# Fitting a helical minibinder to a bacterial nucleotidyl transferase domain

A site that mixes oily side chains with acidic ones poses an awkward chemical problem: a binder has to cover the nonpolar surface without stranding charges away from water. The target here, a bacterial polymerase nucleotidyl transferase domain-containing protein, presented such a mixture.

Target sequence: MSPTPQLPVSTKGDLVALLSVNEPSLRGLGVQRLGLFGSFRRDQPTSESDVDLYVEFAPGQATFDHFMDLSFFCEALFGRRVEIVTPNSLSPHLGPHILRDLEYVLG

Starting binder, 80 residues: MSEEEERRRRRRENKRKLKKFLKIMKREASRRGLSEENLKKMEELIKEVEEILESGKYEFNEEVFDYFFEIFQKILASNR

Folding the sequences together gives this model.
Amino acid sequence: MSPTPQLPVSTKGDLVALLSVNEPSLRGLGVQRLGLFGSFRRDQPTSESDVDLYVEFAPGQATFDHFMDLSFFCEALFGRRVEIVTPNSLSPHLGPHILRDLEYVLG
Amino acid sequence: MSEEEERRRRRRENKRKLKKFLKIMKREASRRGLSEENLKKMEELIKEVEEILESGKYEFNEEVFDYFFEIFQKILASNR
């Protein structure tokens, strides 16, 4: 599964549109819900910003293969580095901040 | 597709995934905020993956990858 290479996404609106168009592929990779946090969530990304995603996989779908394939898929789709955080990787210090900043865009 | 072609495809995919995982772990190791203990754990995991890549012995199944992934996630979740 390989999306067409694209110029780096530069706005929240464009990022959300790309996620919406690719929802079937994201579901096929095991995604149940997906949210934004960080600079793209706030619509204040720079040319150097990573895309910060919070991903909830469907039951039984939080596998290494799905995590890696999702990372590859999203980086190709957005033309940017992607940070993927899952419920299992939330720390006691960062978790509450991410969850407060979070905006679900699929799910 | 023959069994040999499937094994070759699996090796290519496993190598590709291990290389990506390695880059992710190295980024996390360089981030501010990892405790000394968790940084050491991440560096040990990085070294183990590097040794697997160097050895070429990466035809193993998903259970081994899920084991590495669980360790990685626990390091991040326990960080202060």

The binder faced the target with helices 1 and 3. Each variant was made from, and compared with, the best design so far, called the template. All structures and outcomes were computed, so statements about binding reflect predicted interface quality and were never tested experimentally.

## 1. Gln73Gly

Gln73Gly brought a large loss in predicted affinity. In helix 3, Gln73 had hydrogen bonded to target Thr86 and rested against target Asn88. The variant had no reliable pose. Glycine offers no side chain for either contact and tends to destabilize helices, and both effects may have mattered.

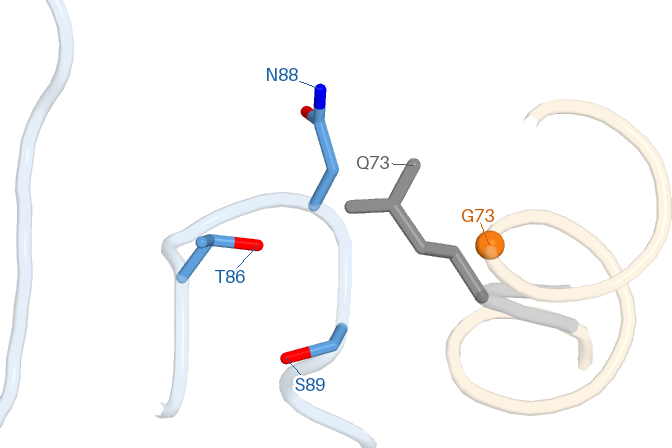
Gln73Gly beside target Thr86, Asn88 and Ser89, with the old side chain gray, the new one orange and target residues blue. Dashes in these pictures mark polar contacts in a single prediction; the discussion ignores those that don't recur across predictions.

## 2. Ile24Leu

The model said Ile24Leu weakened the interface. Ile24, in helix 1, had only grazed target Phe67, Met68 and Ser71, whereas leucine packed against the first two. However, binder Lys17 lost its contact with target Met68 and its salt bridge to target Asp69, which may have outweighed the local improvement.

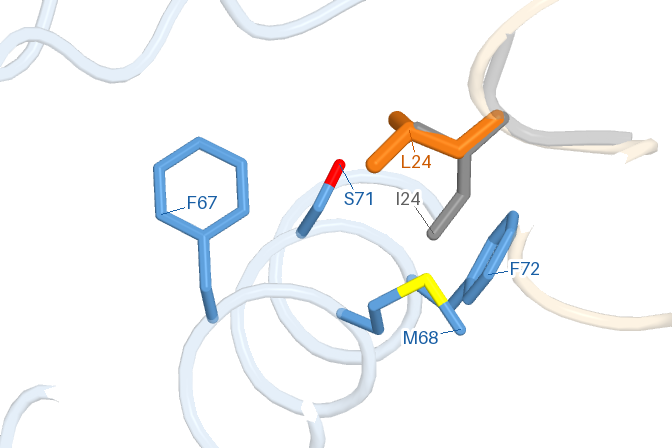
Ile24Leu near target Phe67, Met68, Ser71 and Phe72, with the old binder superimposed on the new pose.

## 3. Phe68Leu

With Phe68Leu applied, contact with the target was expected to strengthen. Neither side chain at this helix 3 position touched the target consistently. An unfavorable approach between binder Glu13 and target Asp69 disappeared, but it had also vanished in variant 2, so the contacts offered no clear explanation. This variant became the template.

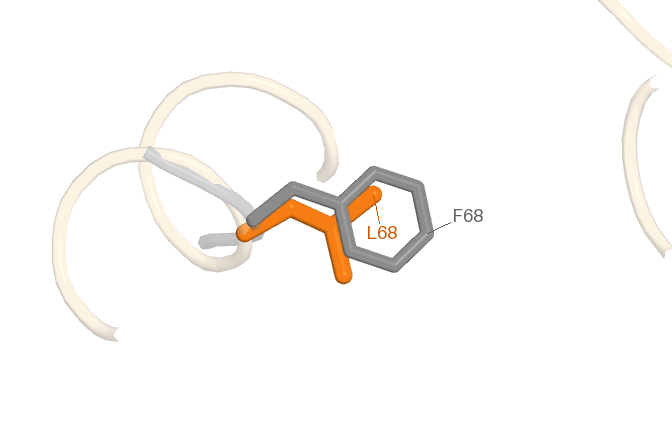
Phe68Leu, with no target residue near enough to draw.

## 4. Lys20Leu

Predicted affinity fell sharply with Lys20Leu. Lys20, in helix 1, had laid its hydrocarbon stem across target Met68 and Phe72 while its amine paired with target Glu75. Leucine supplies only the nonpolar half of that chemistry, a plausible reason why no dependable pose emerged.

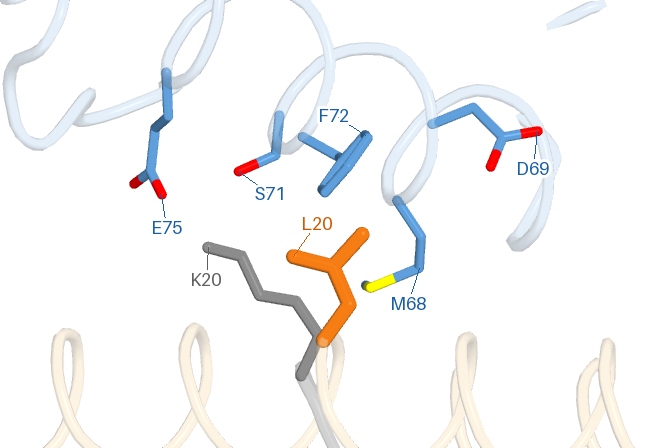
Lys20Leu among target Met68, Asp69, Ser71, Phe72 and Glu75.

## 5. Arg16Gln

According to the model, Arg16Gln greatly weakened the interface. Arg16, in helix 1, had lain against target Phe72, which glutamine hardly reached. A new contact between binder Lys20 and target Ser71 did not compensate. Arginine's length and flat, charged tip probably suited the aromatic ring better.

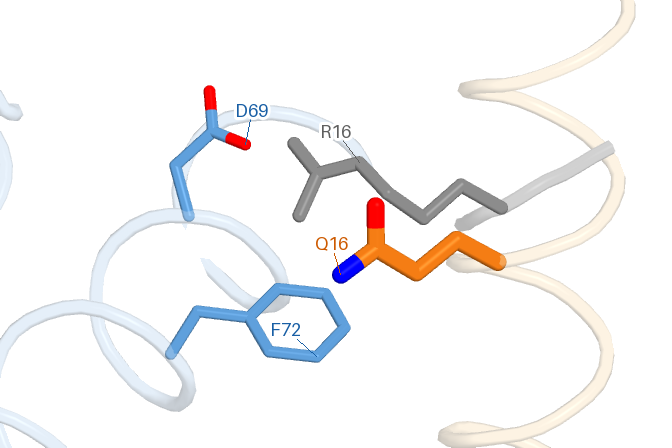
Arg16Gln near target Asp69 and Phe72.

## 6. Asp66Glu

After Asp66Glu, binding was expected to be much weaker. Asp66, in helix 3, had touched target Thr63 and hydrogen bonded to the backbone of target Phe64. Glutamate kept the hydrogen bond but lost the Thr63 contact. Since the charge was unchanged, the extra methylene probably spoiled a close fit.

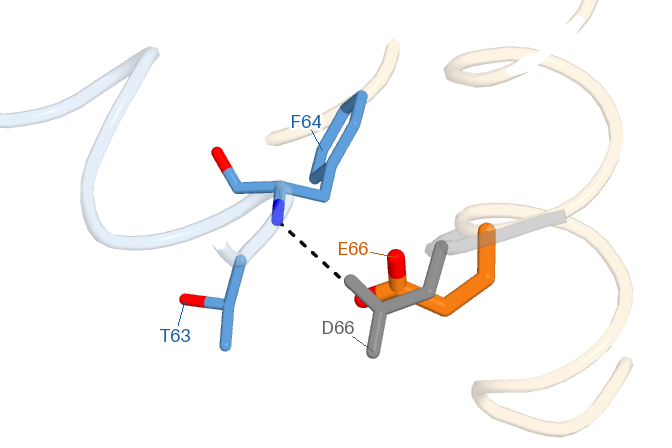
Asp66Glu beside target Thr63 and Phe64.

## 7. Lys74Glu

Lys74Glu produced a large gain in predicted affinity. This helix 3 position made no lasting target contact before or after, so the contacts did not explain the result. A better charge balance within the binder was one untested possibility. The template now carried Phe68Leu+Lys74Glu.

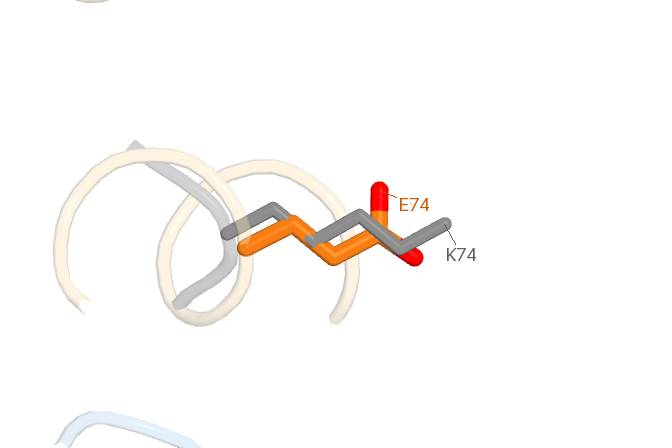
Lys74Glu, with no target residue within drawing range.

## 8. Lys20Trp

The model found the interface far weaker with Lys20Trp. Tryptophan covered target Met68, Ser71, Phe72 and Glu75 and hydrogen bonded to Ser71, but gave up lysine's salt bridge to Glu75. Binder Arg16 also came off target Phe72, and binder Gln73 off target Ser89. Broader packing apparently could not repay those losses.

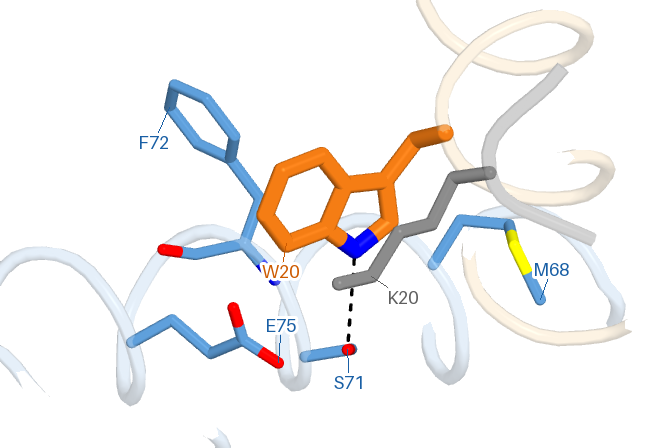
Lys20Trp against target Met68, Ser71, Phe72 and Glu75.

## 9. Glu13Tyr+Lys20Met

When Glu13Tyr+Lys20Met was applied, the modelled association weakened greatly. Position 13, in helix 1, had no steady target contact as either residue. Methionine packed against target Met68, Ser71 and Phe72 but could not form the Glu75 salt bridge. Binder Lys17 and Phe69 picked up packing with target Asp65 and Met68, respectively. The two mutations were not separated, although every replacement tried at position 20 had removed its charge and fared badly.

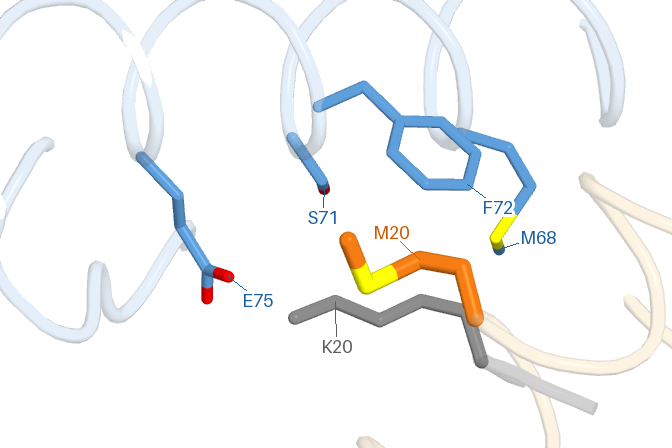
Lys20Met near target Met68, Ser71, Phe72 and Glu75.

## 10. Gln73Lys

Gln73Lys caused a steep drop in predicted affinity. Lysine hydrogen bonded to the backbone of target Ala62, abandoning glutamine's contacts with target Thr86, Asn88 and Ser89. Binder Ala77 lost its contact with Ser89 too. Together with the glycine result, this suggested that the polar patch preferred a neutral amide able to engage Thr86.

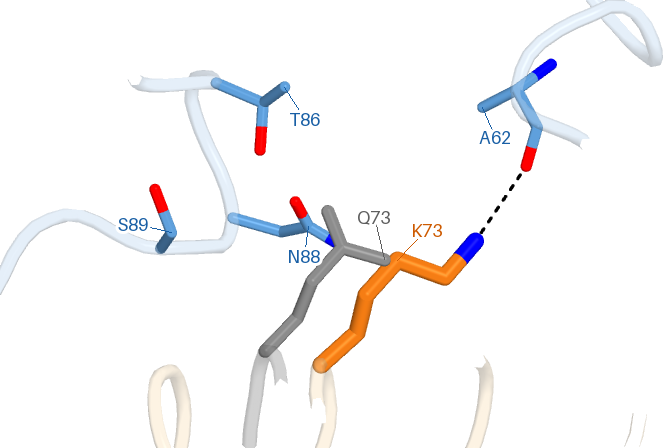
Gln73Lys with target Ala62, Thr86, Asn88 and Ser89.

## 11. Phe21Glu+Glu62Asp

The model rated Phe21Glu+Glu62Asp as much weaker at the interface. Phe21, in helix 1, had packed against target Phe64 and Met68, while Glu62, in helix 3, had sat near the like charge of target Asp65. No trustworthy pose remained. Putting a carboxylate against nonpolar surface was the likelier cause, but neither mutation was tested alone.

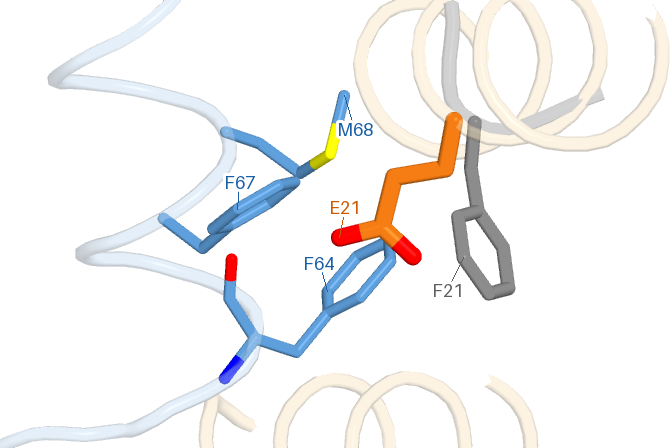
Phe21Glu near target Phe64, Phe67 and Met68, with the variant superimposed on the earlier design's pose.

## 12. Phe69Tyr

With Phe69Tyr, contact with the target was predicted to weaken severely. Binder Phe69, in helix 3, had nestled against target Thr63, Phe64 and Phe67. Adding just a hydroxyl left the placement of the binder uncertain, suggesting that this spot lacked room for the group or a partner to hydrogen bond with it.

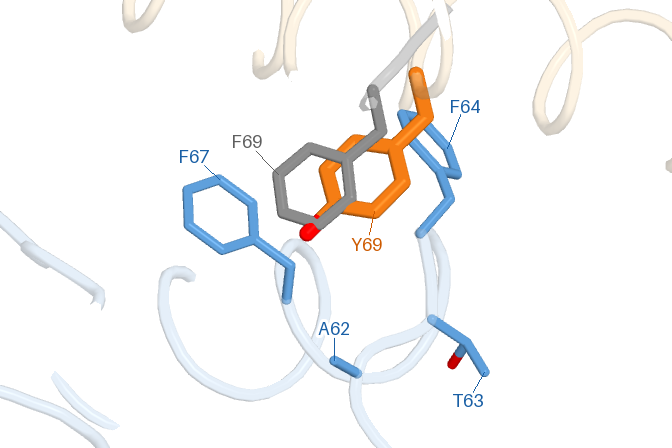
Phe69Tyr among target Ala62, Thr63, Phe64 and Phe67.

## 13. Ala77Trp

Ala77Trp led to a major loss of predicted affinity. Ala77, late in helix 3, had sat against target Ser89, and the variant could not be placed with confidence. An indole was probably too large where the helix approached the target so closely.

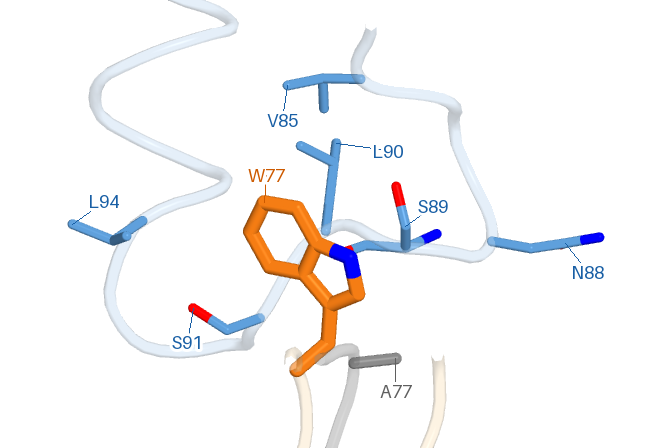
Ala77Trp near target Val85, Asn88, Ser89, Leu90, Ser91 and Leu94.

## 14. Phe69Leu+Leu76Phe

In the model, Phe69Leu+Leu76Phe weakened the interface drastically. The pair removed the ring that met target Thr63, Phe64 and Phe67, and enlarged the helix 3 side chain touching target Ser89. No reliable pose resulted. Lost aromatic packing, crowding at Ser89, or both could have been responsible.

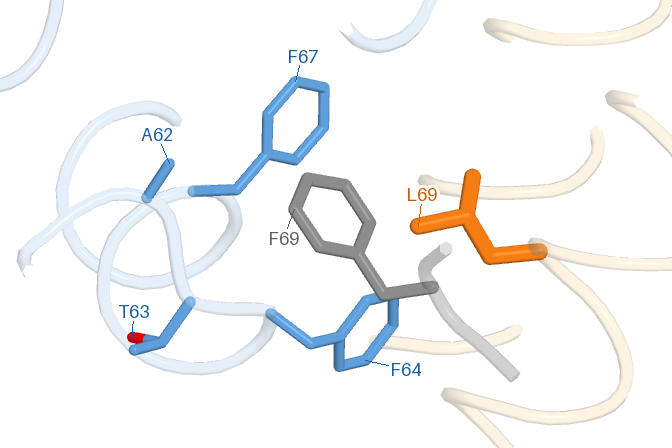
Phe69Leu beside target Ala62, Thr63, Phe64 and Phe67.

## 15. Ala77Leu

Once Ala77Leu was applied, binding was expected to weaken greatly. Like tryptophan, leucine left no convincing pose in place of alanine's contact with target Ser89. Even a medium-sized side chain appeared to exceed the available space.

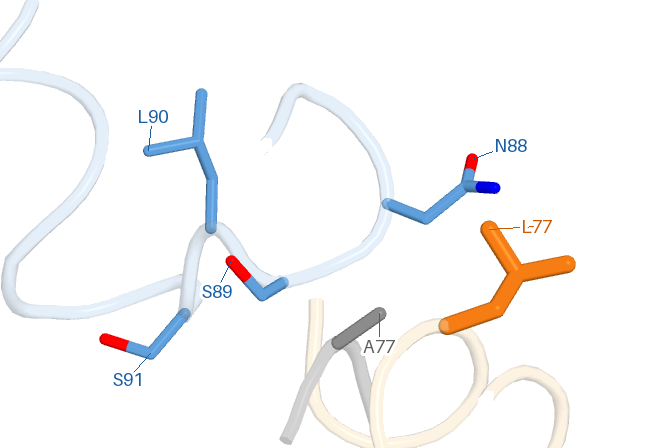
Ala77Leu near target Asn88, Ser89, Leu90 and Ser91.

## 16. Arg16Val+Asp66Leu

Predicted affinity dropped heavily with Arg16Val+Asp66Leu, and the binder had no dependable pose. Valine lacks the reach that let arginine cover target Phe72, and leucine's side chain cannot reproduce aspartate's hydrogen bond to the target Phe64 backbone. Both positions had already proved sensitive, so neither could be singled out.

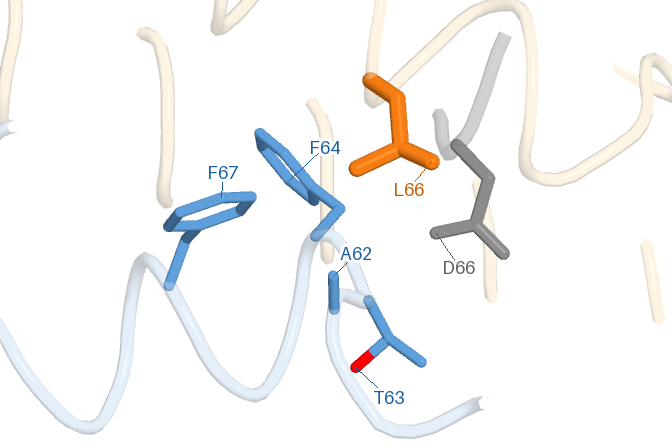
Asp66Leu near target Ala62, Thr63, Phe64 and Phe67.

## 17. Lys17Asn+Phe69Tyr

The model said Lys17Asn+Phe69Tyr left the interface far weaker. Lys17, in helix 1, had packed against target Phe64 and Met68 and formed salt bridges with target Asp65 and Asp69. The variant's pose was unresolved. Phe69Tyr had done that alone, so this result revealed little about asparagine.

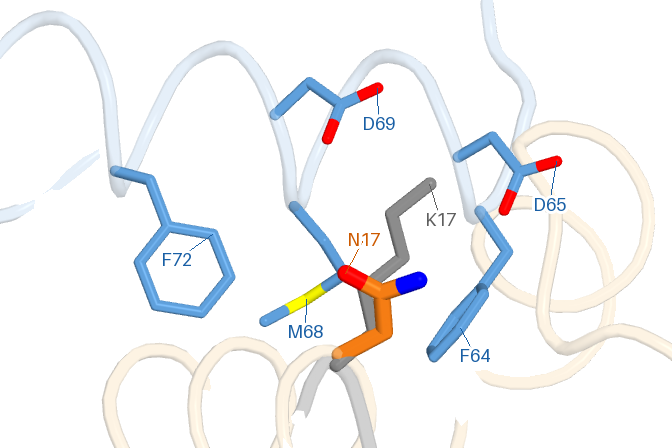
Lys17Asn near target Phe64, Asp65, Met68, Asp69 and Phe72, with the variant overlaid on the earlier design's pose.

## 18. Lys17Asn

With Lys17Asn alone, contact with the target was expected to weaken greatly. Asparagine still touched target Phe64 but lost target Met68 and the salt bridges to both aspartates. A short, neutral side chain apparently could not serve the oily surface and its acidic edge together.

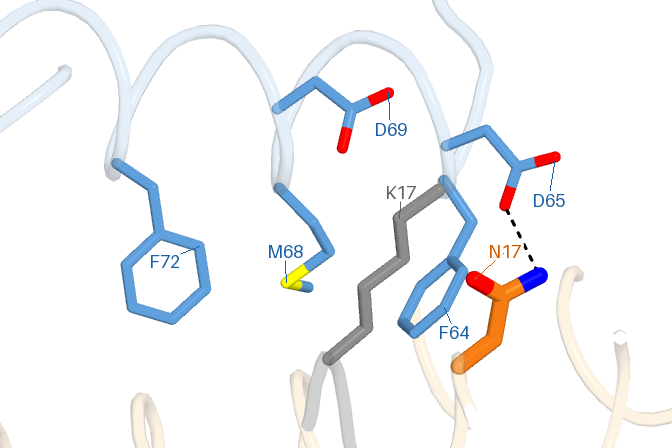
Lys17Asn among target Phe64, Asp65, Met68, Asp69 and Phe72.

## 19. Glu28Gln+Ser35Lys

Glu28Gln+Ser35Lys gave a gain in predicted affinity. Glu28, in helix 1, had sat close to the like charge of target Glu83, whereas glutamine packed against that residue. Position 35, in a loop, made no steady target contact either way. Binder Arg31 gained packing and a salt bridge with target Asp50, and binder Ile24 settled against target Phe67. Relief of repulsion was a plausible cause, though a contribution from Lys35 could not be excluded. Both mutations were kept.

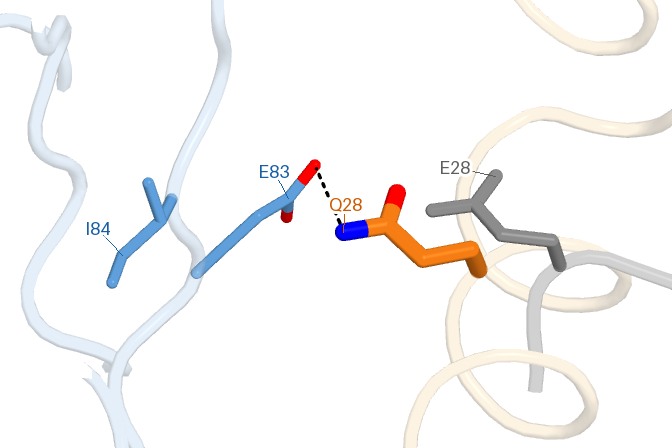
Glu28Gln beside target Glu83 and Ile84.

## What this target wants from a binder

The best design carried Glu28Gln+Ser35Lys+Phe68Leu+Lys74Glu. Its interface was predicted with confidence and rated far above the starting one.

Final binder: MSEEEERRRRRRENKRKLKKFLKIMKRQASRRGLKEENLKKMEELIKEVEEILESGKYEFNEEVFDYLFEIFQEILASNR

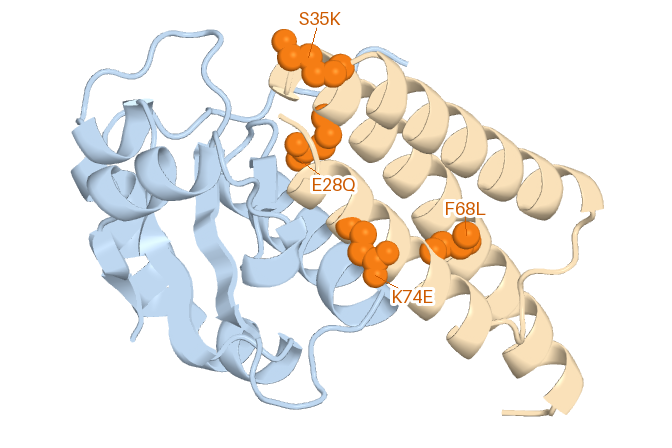
The whole final complex, with the target pale blue, the binder pale orange and side chains that differ from the start shown as orange spheres.

The predictions favored covering the target's Phe64, Phe67 and Met68 with nonpolar binder residues: phenylalanine at 69, supported by Phe21, Ile24 and Phe65. Around that patch, they favored long, positive side chains, with binder Lys17 pairing with target Asp65 and Asp69, Lys20 with target Glu75, and Arg16 lying on target Phe72. Further along helix 1, neutral Gln28 met target Glu83, while binder Arg27, Arg31 and Arg32, never mutated, formed salt bridges within the target's Asp50, Asp52 and Glu83 cluster.

On helix 3, the predictions favored an exact fit: short Asp66 for the target Phe64 backbone, Gln73 for target Thr86, and small Ala77 against target Ser89. Leu68 and Glu74 helped without steady contact, for reasons that remained unclear. The changes to avoid, on this computed evidence, were removing the positive charges at 16, 17 or 20, swapping Ile24 for leucine, lengthening Asp66, adding a hydroxyl to Phe69, replacing the amide at 73 and adding bulk at 77.